Nanobody edits against a Caldilineaceae NIPSNAP domain-containing protein

The target is a NIPSNAP domain-containing protein from a Caldilineaceae bacterium.

Target sequence: MLVDRRILHIARDKMDEAVTILTQELARVSWQRPARVYRPAVAAFDQIIVEVEFENWEEMEGFWAGWNGAPETAEFWKMWAEVARPGGSRELWETTE

Starting nanobody, numbered sequentially rather than by an antibody scheme: QVQLQESGGGLVQAGGSLRLSCAASGQTSSIFGMGWFRQAPGKEREFVALITWGNDRTYYADSVQGRFTISRDNAETTVYLQMNSLKPEDTAVYYCAAENRNGGFDEGEDRYWGQGTQVTVSS

Predicted complex (target, then binder):
Amino acid sequence: MLVDRRILHIARDKMDEAVTILTQELARVSWQRPARVYRPAVAAFDQIIVEVEFENWEEMEGFWAGWNGAPETAEFWKMWAEVARPGGSRELWETTE
Amino acid sequence: QVQLQESGGGLVQAGGSLRLSCAASGQTSSIFGMGWFRQAPGKEREFVALITWGNDRTYYADSVQGRFTISRDNAETTVYLQMNSLKPEDTAVYYCAAENRNGGFDEGEDRYWGQGTQVTVSS
């Protein structure tokens, strides 16, 4: 499996709102493979992690293209703009099983 | 910013071979992989192949597995796509892409794109 991990920067005092926005979007998309949102317990402040799992690179590319092309994603971007800060990073991991 | 320059496209008969090249320049230290996508007329852009740095893993679309080989130059930020046993359905504009580790969703650039190079496979 591929794990697409995105590390997102959140505006000061917007963590609860950001978690709600991401959790609602994951529920709306209802992806068939594991997807998770992580907030810091003991970690870098004002960051959130989203992970989505894929069978392979081709499936991952299809997922993001589909999501970016969907009309409903425009509403996500409007809400996301209220809580996000510039920056962040992306990591791709392979599971060992 | 990263700039990508493709080369090596052209016209070839079915069963033939072509080798595409893509050179990256600019702020290349944030790139963790490079690869190729293609878009045929009237179709969506689709994934072809990608190579990641650090672990030298290669990834292929099912439609090109066993026919195409992606590789990179260790001394430069350049990737190659060796395309063998070409078929008319491989006809497309081929785009180089570079994967950026320094981006979120839309706040940074997840990926840089080249301008594309035409590959035409005649029967």
């Amino acid at each position: 499996m591929l794990v697409d991990r995105r590390i997102l920067h959140i505006a000061r005092d917007k963590m609860d709102e950001a978690v709600t926005i991401l959790t609602q979007e994951l529920a709306r998309v209802s992806w068939q493979r594991p997807a998770r949102v992580y907030r810091p317990a003991v970690a870098a402040f004002d960051q959130i992690i989203v992970e989505v799992e894929f069978e392979n690179w081709e499936e991952m590319e299809g997922f993001w293209a589909g999501w970016n092309g969907a009309p409903e994603t425009a509403e996500f971007w409007k809400m996301w703009a209220e809580v996000a800060r510039p920056g962040g990073s992306r990591e791709l991991w392979e599971t060992t099983e | 910013q990263v700039q990508l320059q493709e080369s090596g496209g052209g016209l070839v008969q079915a069963g033939g071979s072509l080798r595409l090249s893509c050179a990256a320049s600019g702020q290349t230290s944030s790139i963790f992989g490079m690869g190729w996508f293609r878009q045929a007329p009237g179709k969506e852009r689709e994934f072809v192949a990608l190579i990641t740095w650090g672990n030298d893993r290669t990834y292929y679309a099912d439609s090109v597995q066993g026919r195409f080989t992606i590789s990179r130059d260790n001394a430069e930020t350049t990737v190659y796509l060796q395309m063998n046993s070409l078929k008319p359905e491989d006809t497309a504009v081929y785009y180089c892409a570079a994967e950026n580790r320094n981006g979120g969703f839309d706040e940074g650039e997840d990926r840089y794109w080249g301008q594309g190079t035409q590959v035409t496979v005649s029967s």

Every structure and outcome here comes from computed predictions, not from measurements of binding.

1. The first candidate changes the nanobody's CDR3 glutamate 107, which rests against target Pro86, to proline. Computed binding goes up, and this becomes the current lead. Pro107 lies against target Trp64, Trp67 and Asn68, while binder Asp110 gains a salt bridge to target Arg90 and binder Phe32 leaves target Leu92. A nonpolar ring probably suits the tryptophans and may also stiffen the loop.

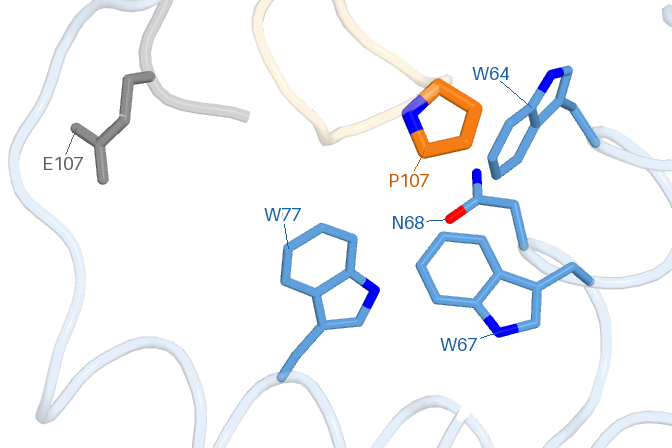
Glutamate 107 to proline near target Trp64, Trp67, Asn68 and Trp77, with the old side chain gray, the new one orange and target residues blue. These views use one predicted model apiece and draw its polar contacts as dashes; the discussion ignores those that don't recur across predictions.

2. In CDR3, the backbone of glycine 104 hydrogen-bonds to target Arg6, and the edit is to asparagine. The result is a predicted loss. Asn104 lacks that bond and only grazes target Arg6, Arg85, Pro86 and Gly87, although binder Phe32 returns to target Leu92. The site may have little room for an amide side chain.

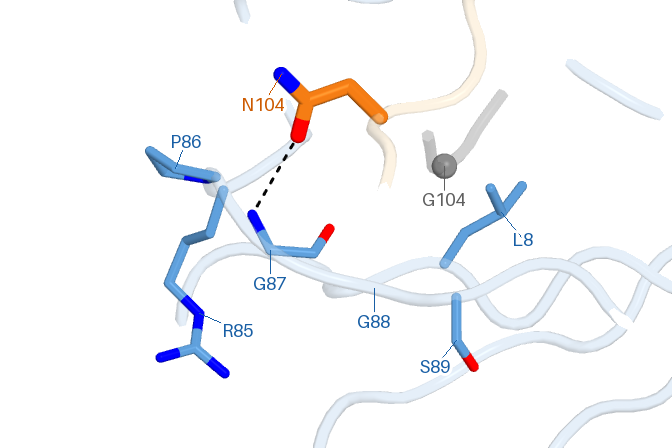
Glycine 104 to asparagine, with target Leu8 and the stretch from Arg85 to Ser89.

3. The same glycine 104, with its bond to target Arg6, goes to alanine. Computed binding is about level, so glycine stays. Ala104 trades the bond for contact with target Gly88 and Ser89; binder Phe32 regains target Leu92, and binder Asp110 loses its bridge to target Arg90. Since both replacements give up the backbone bond, size or polarity more likely explains asparagine's cost.

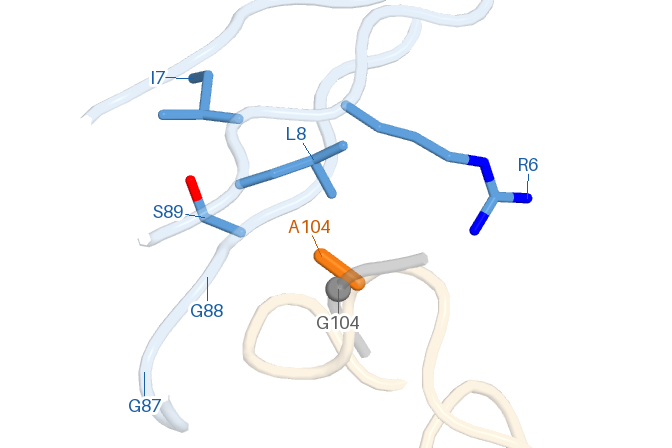
Glycine 104 to alanine, with target Arg6 to Leu8 and Gly87 to Ser89.

4. CDR3 arginine 101, hydrogen-bonded backbone to backbone with target Arg90, becomes glutamine. The calculation disfavors this candidate. The backbone bond survives and binder Phe32 again reaches target Leu92, so the contacts do not account for the loss.

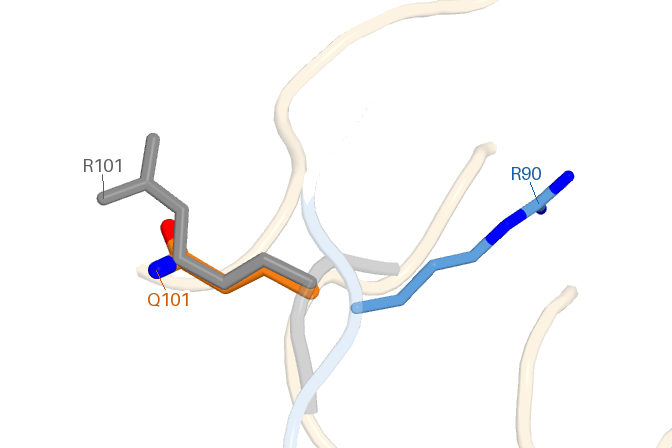
Arginine 101 to glutamine beside target Arg90.

5. Arginine 101 to asparagine puts a shorter amide at this backbone link to target Arg90. Predicted binding hardly moves, and the current lead stands. The bond persists here too. Neither amide helps, which suggests that removing a positive charge near the target's arginine is not enough.

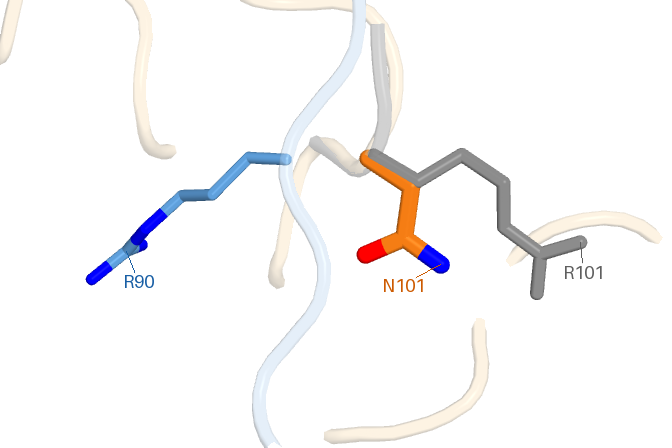
Arginine 101 to asparagine beside target Arg90.

6. Tyrosine 59 in CDR2 leans on target Trp57 and hydrogen-bonds to target Glu94; this candidate makes it threonine. Computed binding goes down sharply, and the edit is dropped. The complex cannot be modelled with confidence, so no new contacts can be described. Threonine keeps a hydroxyl but probably lacks the reach and flat surface to serve either partner.

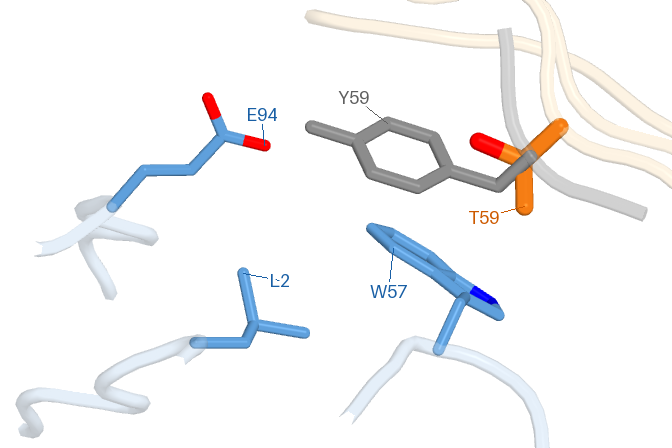
Tyrosine 59 to threonine, with target Leu2, Trp57 and Glu94.

7. Arginine 101, whose backbone pairs with target Arg90, is edited to leucine. This is predicted to strengthen binding, and it joins Pro107 in the current lead. The contact remains the same backbone bond, which leaves the gain unexplained. A nonpolar side chain may sit better beside the target arginine's hydrocarbon stem than a charged or amide one.

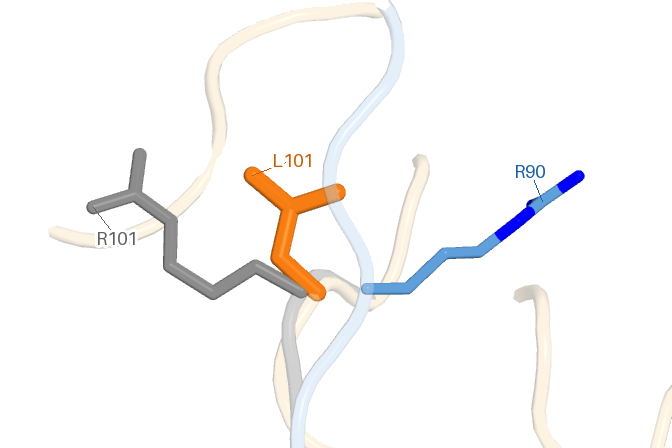
Arginine 101 to leucine beside target Arg90.

8. In the current lead, CDR2 tyrosine 59 touches target Trp57 and Glu94 and hydrogen-bonds to the latter. Changing it to methionine is predicted to diminish binding, so tyrosine is kept. Met59 still meets Trp57 but loses Glu94. A flexible, greasy chain seems to replace only part of what the ring and hydroxyl supply.

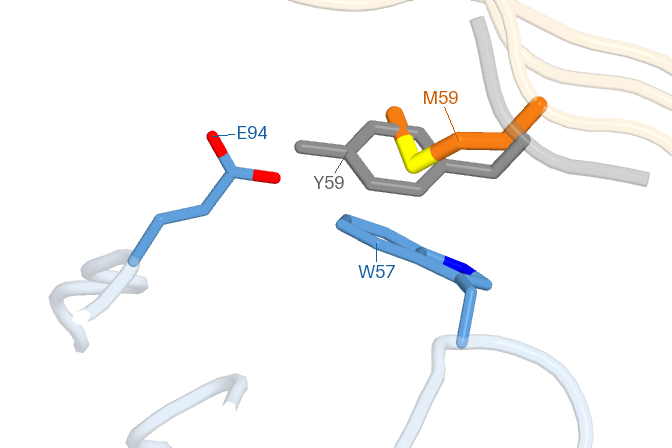
Tyrosine 59 to methionine, with target Trp57 and Glu94.

9. CDR3 arginine 111 forms a salt bridge with target Glu61 and lies near the like-charged target Arg90. The edit to tyrosine brings a predicted gain and is carried into the current lead. Tyr111 hydrogen-bonds to target Trp57 and Glu61 and lies against that glutamate. Binder Thr52, Tyr59 and Leu101 pick up contacts with target Trp57, Leu2 and Arg90 respectively, and binder Glu99 is no longer close to target Glu61. Tyrosine likely helps by keeping a polar link while two charge repulsions ease.

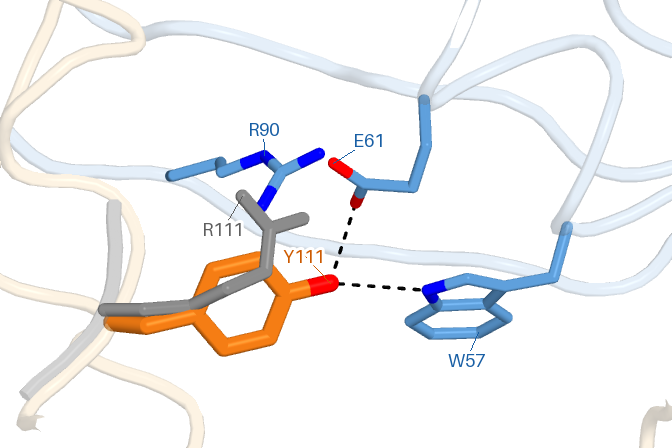
Arginine 111 to tyrosine, with target Trp57, Glu61 and Arg90.

10. Asparagine 102 in CDR3, which only brushes target Gly88 and Ser89, becomes serine. The calculation finds little difference, and the edit is left out. Ser102 skims Gly88 alone, and binder Leu101 loses its packing against target Arg90. This position appears peripheral.

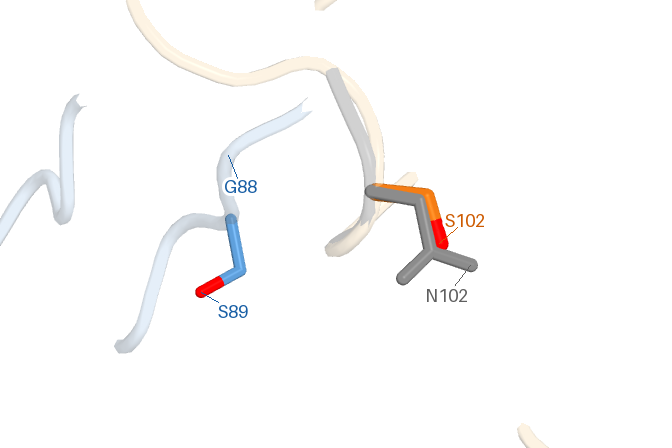
Asparagine 102 to serine near target Gly88 and Ser89.

11. CDR2 threonine 52 sits against target Trp57, and the edit to serine removes its methyl group. Computed binding holds about steady, leaving the current lead in place. Ser52 has no lasting target contact. Binder Arg57 and Tyr59 add contacts with target Glu94 as binder Asn55 loses its hydrogen bond there; binder Tyr59 also leaves target Leu2, and binder Leu101 packs less against target Arg90. These shifts may roughly cancel.

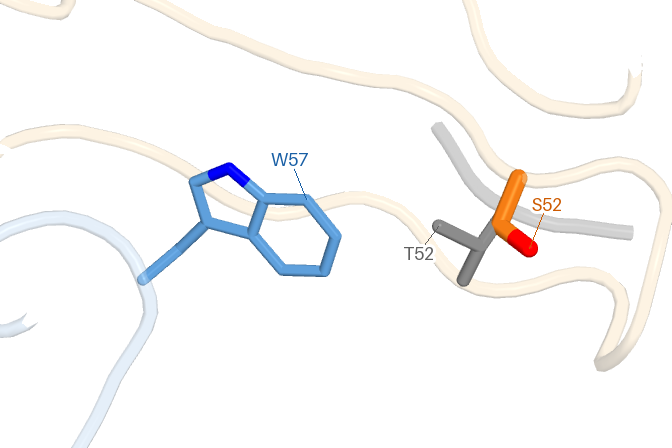
Threonine 52 to serine beside target Trp57.

12. CDR2 tyrosine 59, now resting on target Leu2 and Trp57, goes to glutamine. A large predicted loss follows, and the candidate is set aside. Gln59 keeps only Trp57. Methionine's smaller loss, on an earlier lead, suggests that nonpolar bulk matters here and that an aromatic ring supplies it best.

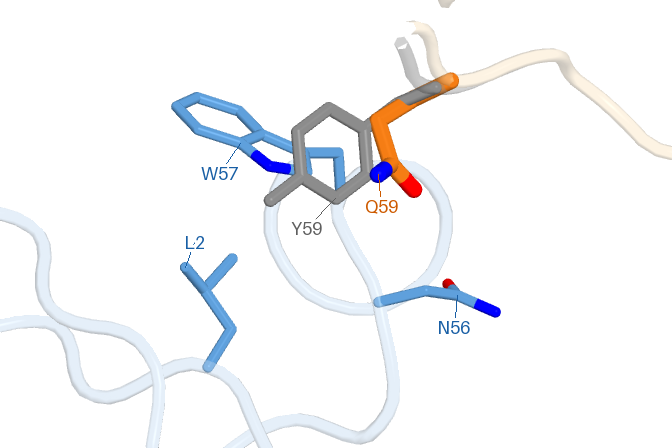
Tyrosine 59 to glutamine, with target Leu2, Asn56 and Trp57.

13. Glutamate 99 in CDR3 touches target Trp57 and forms a salt bridge with target Arg90. Editing it to lysine is predicted to weaken binding greatly, so glutamate remains. Lys99 still meets Trp57 but puts a positive charge beside Arg90. Among other shifts, binder Pro107 moves off target Trp64 and onto Trp77. Replacing attraction with repulsion is the likely cause.

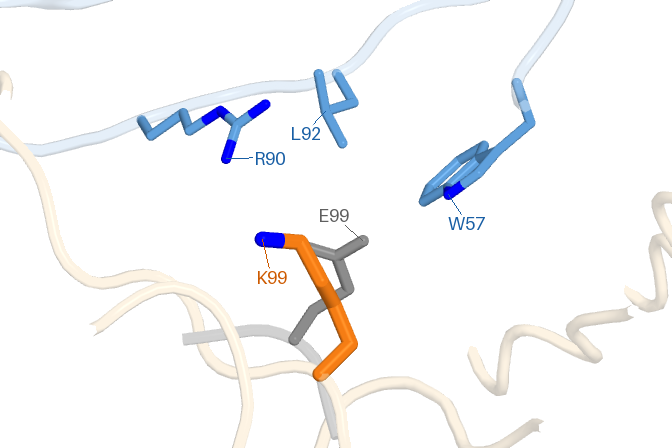
Glutamate 99 to lysine, with target Trp57, Arg90 and Leu92.

14. CDR2 tryptophan 53, which has no consistent contact with the target, becomes leucine. Computed binding is essentially unchanged, and the edit is not adopted. Leu53 also stays clear. Binder Arg57 and Tyr59 gain contacts with target Glu94, while binder Thr52, Asn55 and Tyr59 let go of target Trp57, Glu94 and Leu2 respectively. The large ring appears to contribute little directly.

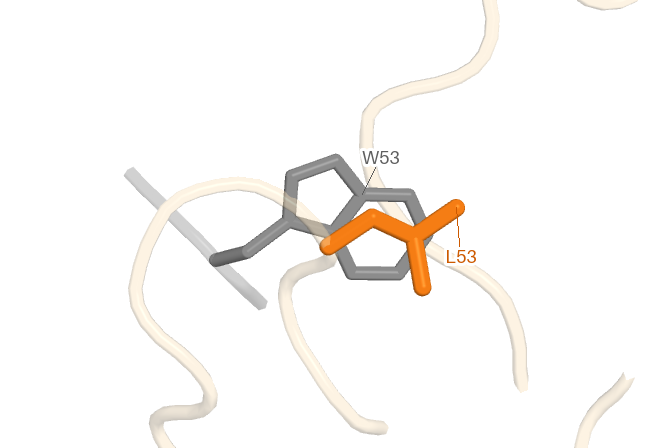
Tryptophan 53 to leucine, with no target residue near enough to draw.

15. Aspartate 56 in CDR2 likewise makes no regular target contact, and this candidate turns it to glycine. The calculation neither favors nor disfavors it, so aspartate stays. Gly56 remains off the interface, and binder Arg57 adds packing against target Glu94. The lost charge probably lies too far out to matter.

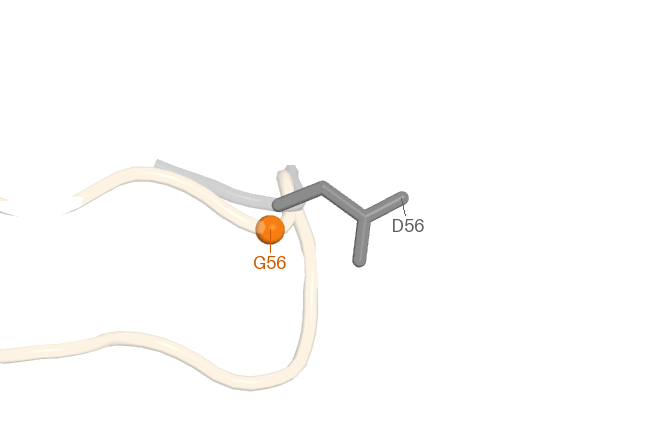
Aspartate 56 to glycine, with no target residue in range.

16. CDR2 leucine 50, which lies against target Trp57, is edited to methionine. Predicted binding stays much the same, and leucine is retained. Met50 keeps the contact; binder Arg57 gains packing against target Glu94, and binder Leu101 loses it against target Arg90. Either nonpolar side chain seems able to cover this part of the tryptophan.

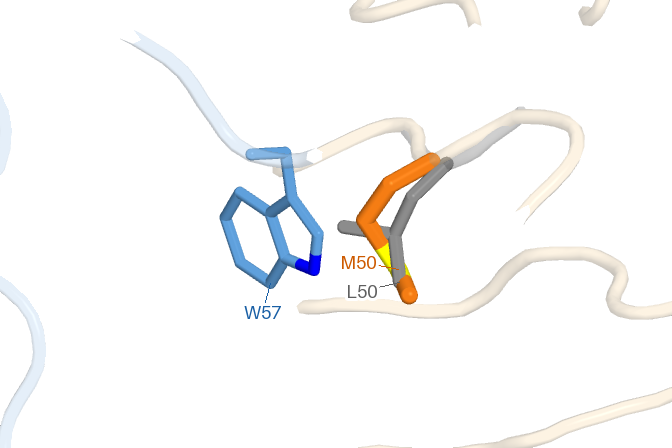
Leucine 50 to methionine beside target Trp57.

The best design overall is candidate 9, which combines glutamate 107 to proline, arginine 101 to leucine and arginine 111 to tyrosine. It has a confidently modelled interface and a large predicted gain over the starting nanobody.

Final sequence: QVQLQESGGGLVQAGGSLRLSCAASGQTSSIFGMGWFRQAPGKEREFVALITWGNDRTYYADSVQGRFTISRDNAETTVYLQMNSLKPEDTAVYYCAAENLNGGFDPGEDYYWGQGTQVTVSS

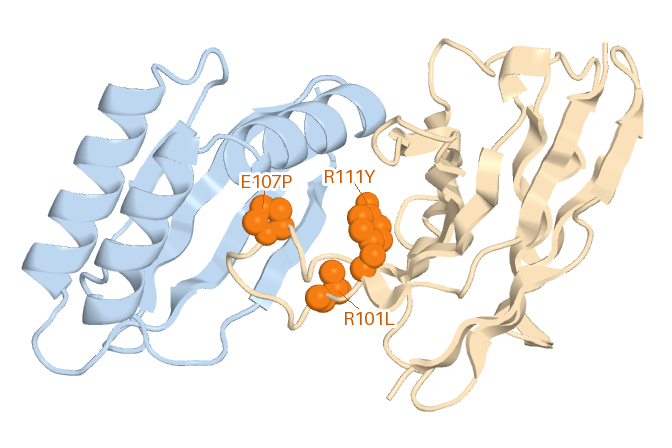
The final complex, with the target pale blue, the nanobody pale orange and side chains that differ from the start as orange spheres.

The predictions favor nonpolar cover for this target's helical tryptophans. Binder Phe105 sits among target Trp64, Trp67, Phe76, Trp77, Trp80, Leu8 and Leu22 and looks like the anchor, although no edit tests it. Proline at binder position 107 extends that cover. Target Trp57 gathers binder Phe47, Leu50, Thr52 and Tyr59, and of these position 59 is the most demanding one tested, with tyrosine preferred to all three replacements.

Around target Arg90, the calculation favors an acid at binder position 99, leucine at 101 with its backbone bond intact, and tyrosine at 111, bonded to target Trp57 and Glu61. Binder Asp110 bridges target Arg6 and Arg90, and binder Arg57 pairs with target Glu94, though neither is varied. Binder position 104 does best with glycine or alanine.

The edits to avoid, on these predictions, are lysine at binder position 99, glutamine at 101, asparagine at 104 and loss of the tyrosine at 59. Binder positions 50, 52, 53, 56 and 102 each tolerate the one replacement tried, without a predicted gain.